Client: The target is a peptidase S24/S26A/S26B/S26C domain-containing protein.

Target sequence: MLDSAASRVARGETVRFRPTGNSMVPLIRSRQLVTVAPVDKATLAVGDVVLARVAGTVYLHKVTAIAGERVQIGNNRGRINGWTSRDRIFGRCVEVDEAPFTNPGAR

Starting binder: MEFEFHIESLKDGKFPITVIEKDGVVARLEKENSDELDAFLSALDRALQRQGLKAKYKNTKSGFIVRISSDVVSPEELLKLIEKEQ

Predicted structure:
């Protein structure tokens, strides 16, 4: 799922999908529709939510620190996934649609 | 007390790391490529988290510096903790 999204964004596509889990609350709630677009890696900043590969695993998590060409990725609950290169940051989350629980047909 | 990891990015793709406390060099390491550097930094993250410590980062012309302040963990002890996390 995330690997496919990462490949598409790396090719220049903007992708929309519904990630699951609670690691990014309240920034992203489980099954909210997110939009991830290609990113100019020079514009990355701490706090950005990115689609990134860290030690072989693709995450939709946030940038928690930047040092030179190294980028630290972590979830929104205090867990650090690790460091990776700017080249392994495929895209930035540019939109999170509102929670679907009261309007499941609004896709 | 404060100590620093000074990381350089060499043209051959290697990353020498100099560990400095005040005016003295405590250790010298080298990572052969960016994957090894990232694994080291990720192990450093885990070691710091277990100790309740945080790092600060500063870019330099040739790389970056990781600065750590601690009254209880020496740089030699932190290096041992990093090895355990790798």
């Amino acid at each position: 799922m995330l690997d496919s999204a990462a490949s598409r964004v790396a090719r220049g596509e903007t992708v929309r999908f519904r990630p699951t889990g609670n690691s990014m609350v309240p920034l992203i709630r489980s099954r909210q529709l997110v939009t991830v677009a290609p990113v100019d890696k020079a514009t990355l900043a701490v706090g950005d939510v990115v689609l990134a590969r860290v030690a072989g695993t693709v995450y939709l998590h946030k940038v928690t620190a930047i040092a030179g060409e190294r980028v630290q990725i972590g979830n929104n609950r205090g867990r650090i996934n690790g460091w990776t290169s700017r080249d392994r940051i495929f895209g930035r989350c540019v939109e999170v649609d509102e929670a679907p629980f009261t309007n499941p047909g609004a896709r | 007390m404060e100590f620093e990891f000074h990381i350089e990015s060499l043209k051959d793709g290697k990353f020498p790391i100099t560990v400095i406390e005040k005016d003295g060099v405590v250790a010298r390491l080298e990572k052969e490529n960016s994957d090894e550097l990232d694994a080291f930094l990720s192990a450093l993250d885990r070691a710091l988290q277990r100790q309740g410590l945080k790092a600060k980062y500063k870019n330099t012309k040739s790389g970056f510096i990781v600065r750590i302040s601690s009254d209880v963990v020496s740089p030699e002890e932190l290096l041992k903790l990093i090895e355990k996390e790798q």

Consultant: All the structures and effects on binding discussed here are computed, not measured.

Client: What does S34E do to the starting binder?

Consultant: It is predicted to be helpful. S34, in the binder's first helix, only grazes the target's R70. Glutamate lies against that arginine and forms a salt bridge with it, so extra reach and opposite charge probably explain the gain. This variant becomes the template, the design that receives further mutations.

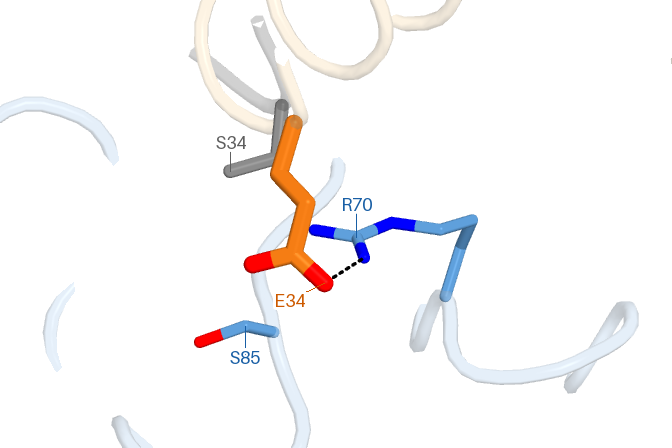
S34E near target R70 and S85, with the old side chain gray, the new one orange and target residues blue. Only one of the repeated predictions is pictured each time, with dashes for its possible hydrogen bonds; the text follows the consensus of the predictions, so the two can differ.

Client: What about L41N, along the same helix?

Consultant: That is predicted to be very harmful. L41 rests against the target's R70 and W83, and with asparagine the binder has no reliable placement. A small polar amide is probably a poor substitute for leucine's hydrocarbon beside the tryptophan ring. The template keeps L41.

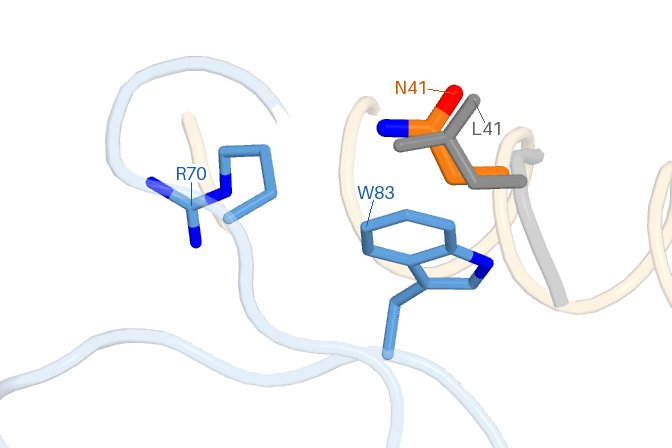
L41N laid onto the template's pose, with target R70 and W83.

Client: And L41F?

Consultant: Also very harmful, by prediction. Leucine's fit against target R70 and W83 gives way to an uncertain binding arrangement. Phenylalanine is nonpolar too, so its broad, rigid ring may simply be the wrong shape.

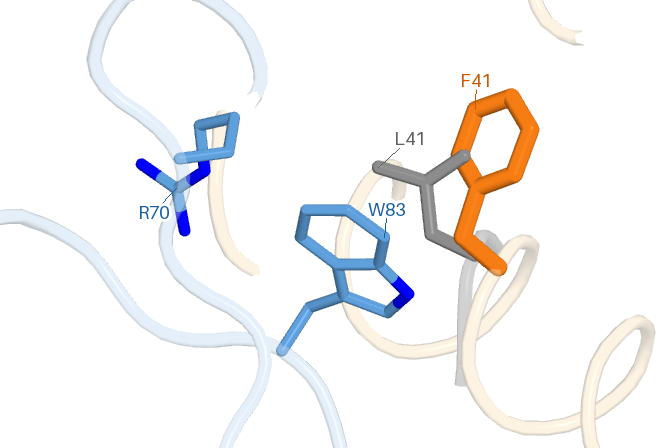
L41F beside target R70 and W83.

Client: How does F64L fare?

Consultant: The mutation is predicted to be severely harmful. F64, on the binder's fifth strand, covers the target's A67 and R70. The leucine variant cannot be positioned with confidence, perhaps because a smaller, branched side chain cannot reproduce the ring's flat contact. F64 stays.

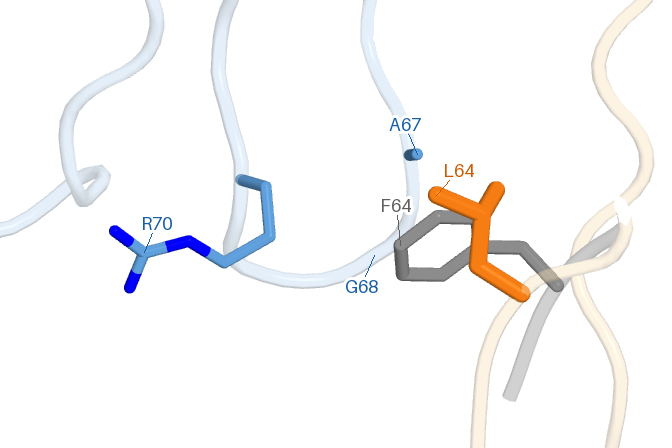
F64L with target A67, G68 and R70.

Client: Back on the first helix, what happens with S42T?

Consultant: The prediction is that it is helpful. S42 hydrogen-bonds to the backbone of target W83. Threonine preserves that bond and also nestles against target G82. Glycine has no side chain, which plausibly leaves room for the added methyl group. The template now carries S34E+S42T.

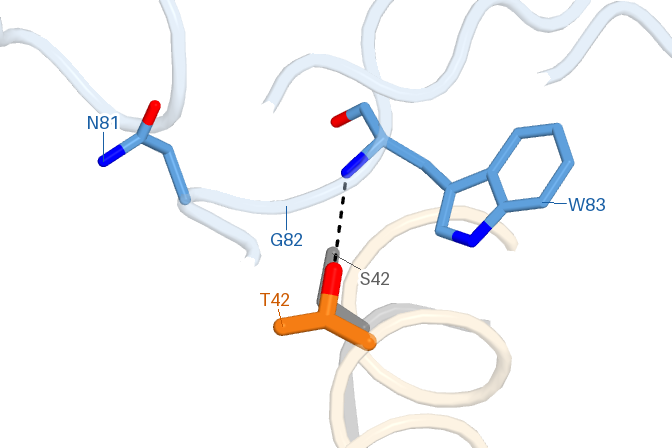
S42T alongside target N81, G82 and W83.

Client: What is the effect of D45S?

Consultant: It is predicted to be helpful. Aspartate and serine at this helix position both hydrogen-bond to the target's Q72 and W83, but the neighbors gain contacts. The backbone of binder L41 now hydrogen-bonds to W83, and binder R46 bonds to the backbone of target I80 and N81. The smaller, uncharged residue may let the helix settle more snugly. The template becomes S34E+S42T+D45S.

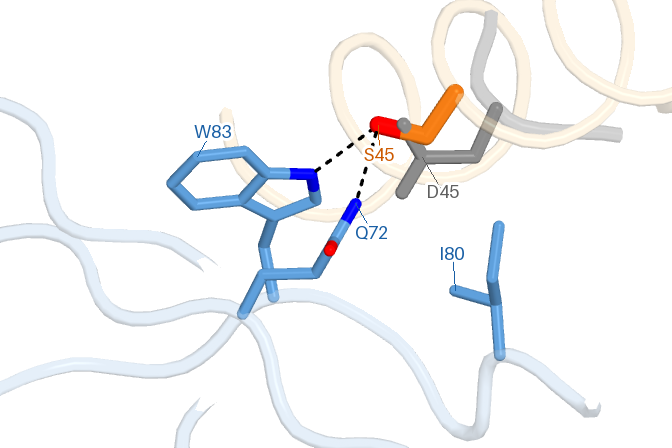
D45S with target Q72, I80 and W83.

Client: How does L41R compare with that template?

Consultant: It is predicted to be highly harmful. L41 now supplies both side-chain packing and a backbone hydrogen bond, and no dependable complex emerges with arginine. A likely difficulty is putting positive charge on a nonpolar contact right beside the target's own R70.

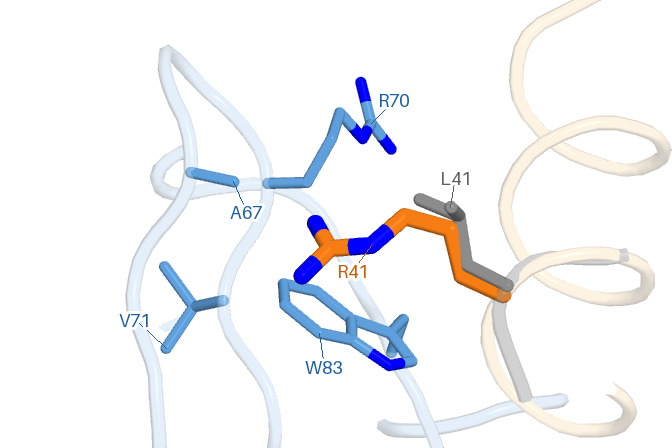
L41R laid onto the template's pose, with target A67, R70, V71 and W83.

Client: What comes of L37Y?

Consultant: A very harmful effect is predicted. L37, a helical turn before L41, leans on target R70, whose hydrocarbon stem can serve as a packing surface. With tyrosine the binder's position is unresolved. The bulkier ring may not fit there, and the template retains leucine.

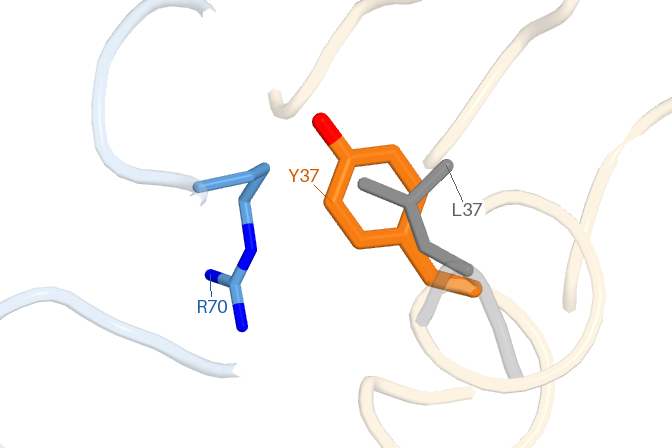
L37Y laid onto the template's pose, next to target R70.

Client: And D38P, next door?

Consultant: It too is predicted to be very harmful. D38 makes a salt bridge with target R70 and sits against W83 and T84, whereas the proline variant has no trustworthy pose. Proline removes the charge and lacks the backbone NH that a helix uses for hydrogen bonding. Either could be responsible.

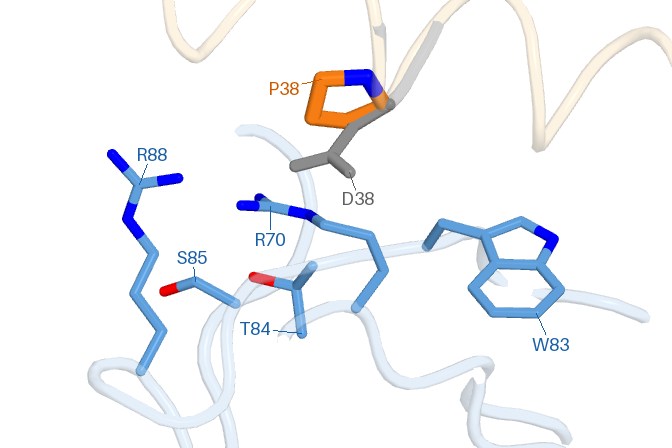
D38P laid onto the template's pose, with target R70, W83, T84, S85 and R88.

Client: What does L41T do?

Consultant: Threonine here is predicted to be strongly harmful. The defined contacts of leucine with target R70 and W83 are replaced by an uncertain interface. Threonine is shorter, partly polar and less comfortable in helices, so it probably cannot fill the same space.

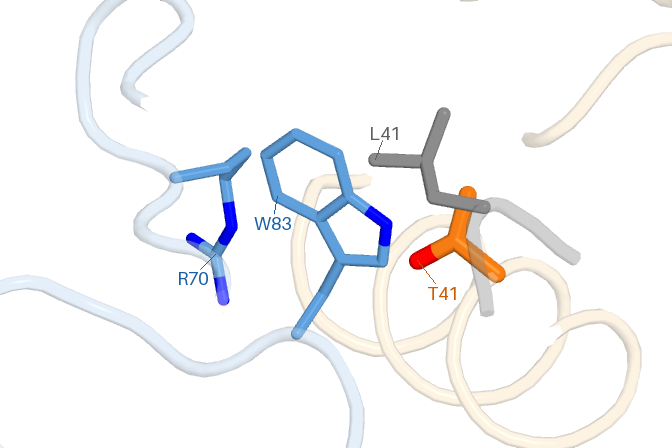
L41T near target R70 and W83.

Client: And L41M?

Consultant: This one is predicted to be harmless, with no clear gain. Methionine keeps the packing and backbone hydrogen bond to target W83. It loses leucine's contact with R70, while binder S45 picks up one with target I80. Taken together, the variants at 41 suggest a need for a medium-sized, nonpolar, nonaromatic side chain against W83. The template still keeps leucine.

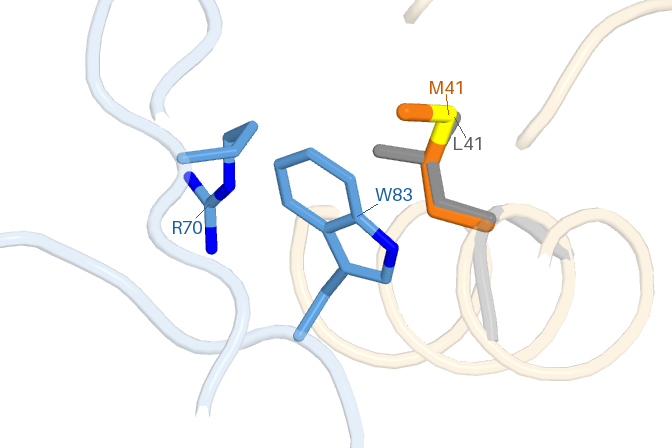
L41M with target R70 and W83.

Client: What about T42W?

Consultant: Predictions mark it as very harmful. T42 fits against target G82 and bonds to the W83 backbone, but the tryptophan variant finds no convincing placement. It lacks the hydroxyl shared by serine and threonine, and is probably too large for so close an approach to the target's main chain.

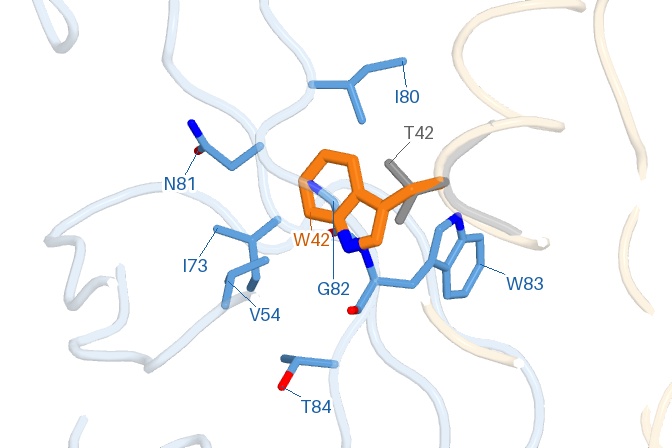
T42W laid onto the template's pose, with target V54, I73, I80, N81, G82, W83 and T84.

Client: Does R46F change anything?

Consultant: It is predicted to be harmless, about level with the template. Arginine's hydrogen bonds to the backbone of target I80 and N81 give way to a ring resting on I80. Binder S45 also gains contact with I80, while binder Q49 loses it. These exchanges may roughly cancel, and the mutation is not carried forward.

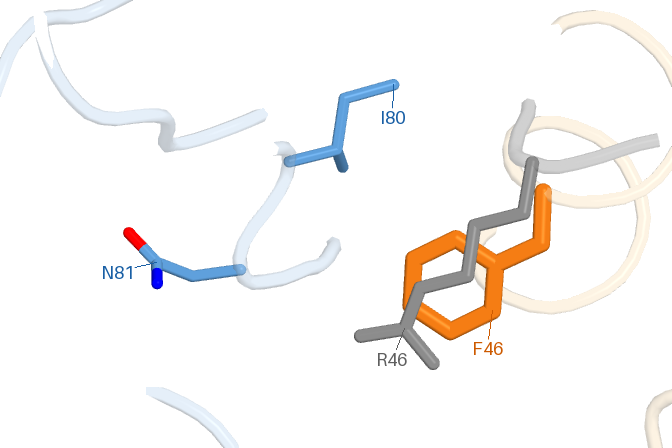
R46F beside target I80 and N81.

Client: How about S45L?

Consultant: That mutation is predicted to be severely harmful. S45 hydrogen-bonds to target Q72 and W83, and with leucine the binding geometry is unreliable. Leucine's side chain cannot make those bonds, as both serine and aspartate can, and its bulk may hold the helix away.

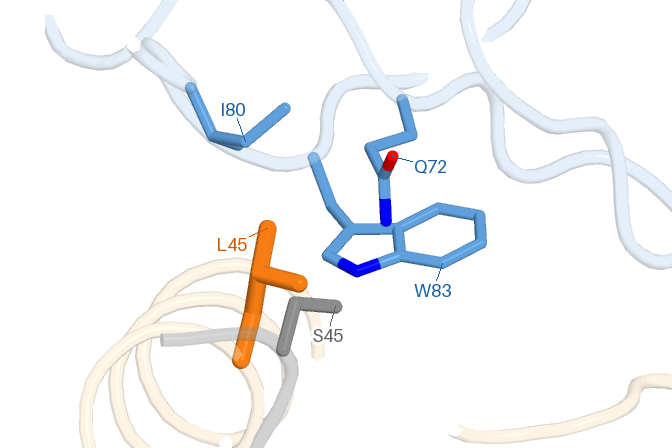
S45L with target Q72, I80 and W83.

Client: What happens with E34K?

Consultant: It is predicted to be harmful, though less drastically. Lysine still lies along target R70, but the salt bridge disappears and like charges now meet. That suggests glutamate's advantage depends on its charge as well as its length. E34 stays.

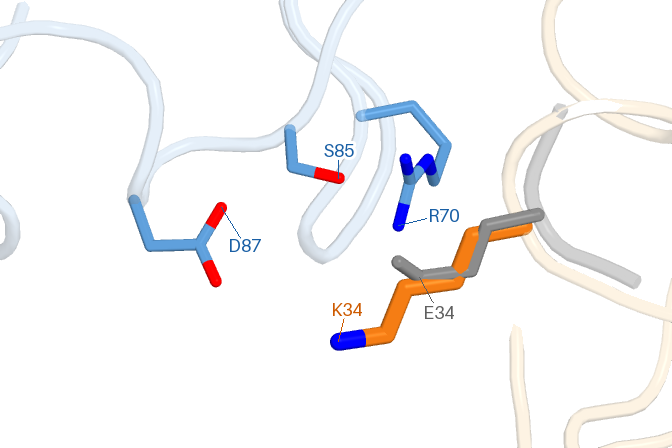
E34K near target R70, S85 and D87.

Client: And R46L?

Consultant: Harmless, according to the prediction. Leucine gives up arginine's hydrogen bonds to the backbone of target I80 and N81 and merely brushes I80, yet the design fares about the same. Those bonds therefore seem dispensable, and they may not be why D45S helps. The template is unchanged.

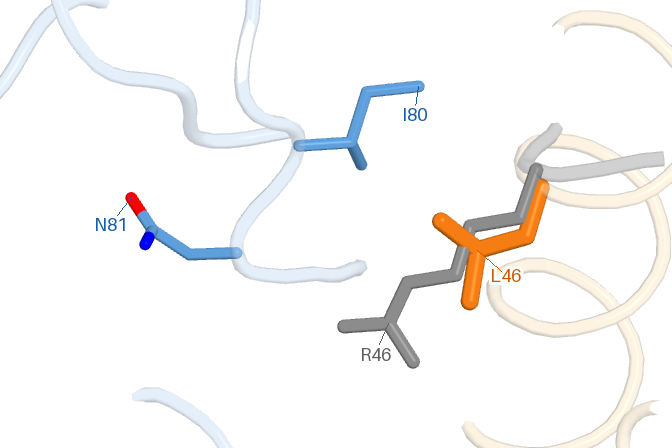
R46L with target I80 and N81.

Client: What does F64Y do?

Consultant: It is predicted to be very harmful. Tyrosine sits against target A67 and R70 just as phenylalanine does, so the contacts do not explain the loss. The added hydroxyl may be poorly accommodated, and F64 is retained.

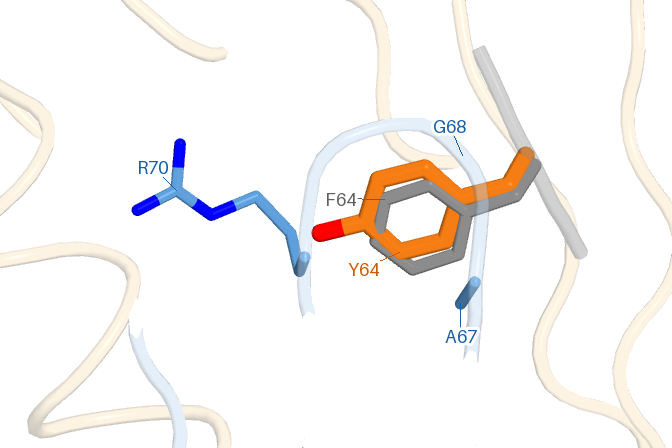
F64Y with target A67, G68 and R70.

Client: Which design comes out best overall?

Consultant: The template carrying S34E+S42T+D45S. It is predicted to bind far better than the starting design, and its interface is modelled with confidence.

Final binder: MEFEFHIESLKDGKFPITVIEKDGVVARLEKENEDELDAFLTALSRALQRQGLKAKYKNTKSGFIVRISSDVVSPEELLKLIEKEQ

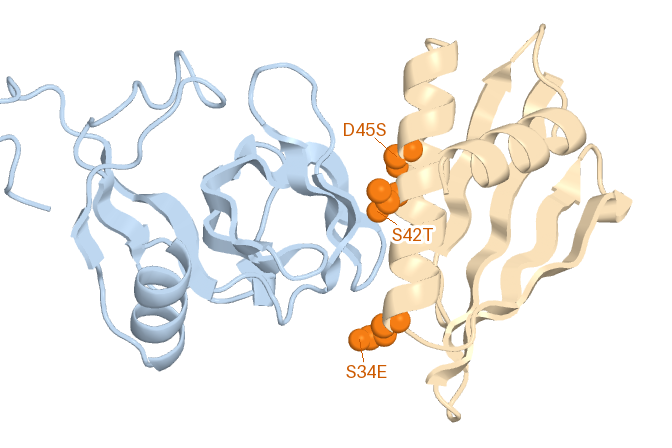
The whole final complex, with the target pale blue, the binder pale orange and side chains that differ from the start as orange spheres.

Client: So what does this target want from a binder?

Consultant: The predictions favor a helix and neighboring strands gathered around the target's R70 and W83. Around R70 they favor acidic residues at binder positions 34 and 38, with leucine at 37 and phenylalanine at 64 for packing. Against W83, position 41 does best with leucine or methionine. Small hydroxyl-bearing residues suit the close approach to the target: threonine at 42, by G82 and the W83 backbone, and serine at 45, by Q72 and W83. Position 46 is forgiving, accepting arginine, phenylalanine or leucine.

Other modelled contacts are untested by mutation. Binder D35 forms a salt bridge with target R88, Q49 and N59 hydrogen-bond to the backbone of target G78 and G68 respectively, and Y57 lies against target A65, A67 and W83.

The predictions argue against positive charge at 34, tyrosine at 37, proline at 38, and polar, charged or aromatic residues at 41. They also disfavor bulky nonpolar residues at 42 and 45, and even the seemingly conservative leucine or tyrosine at 64.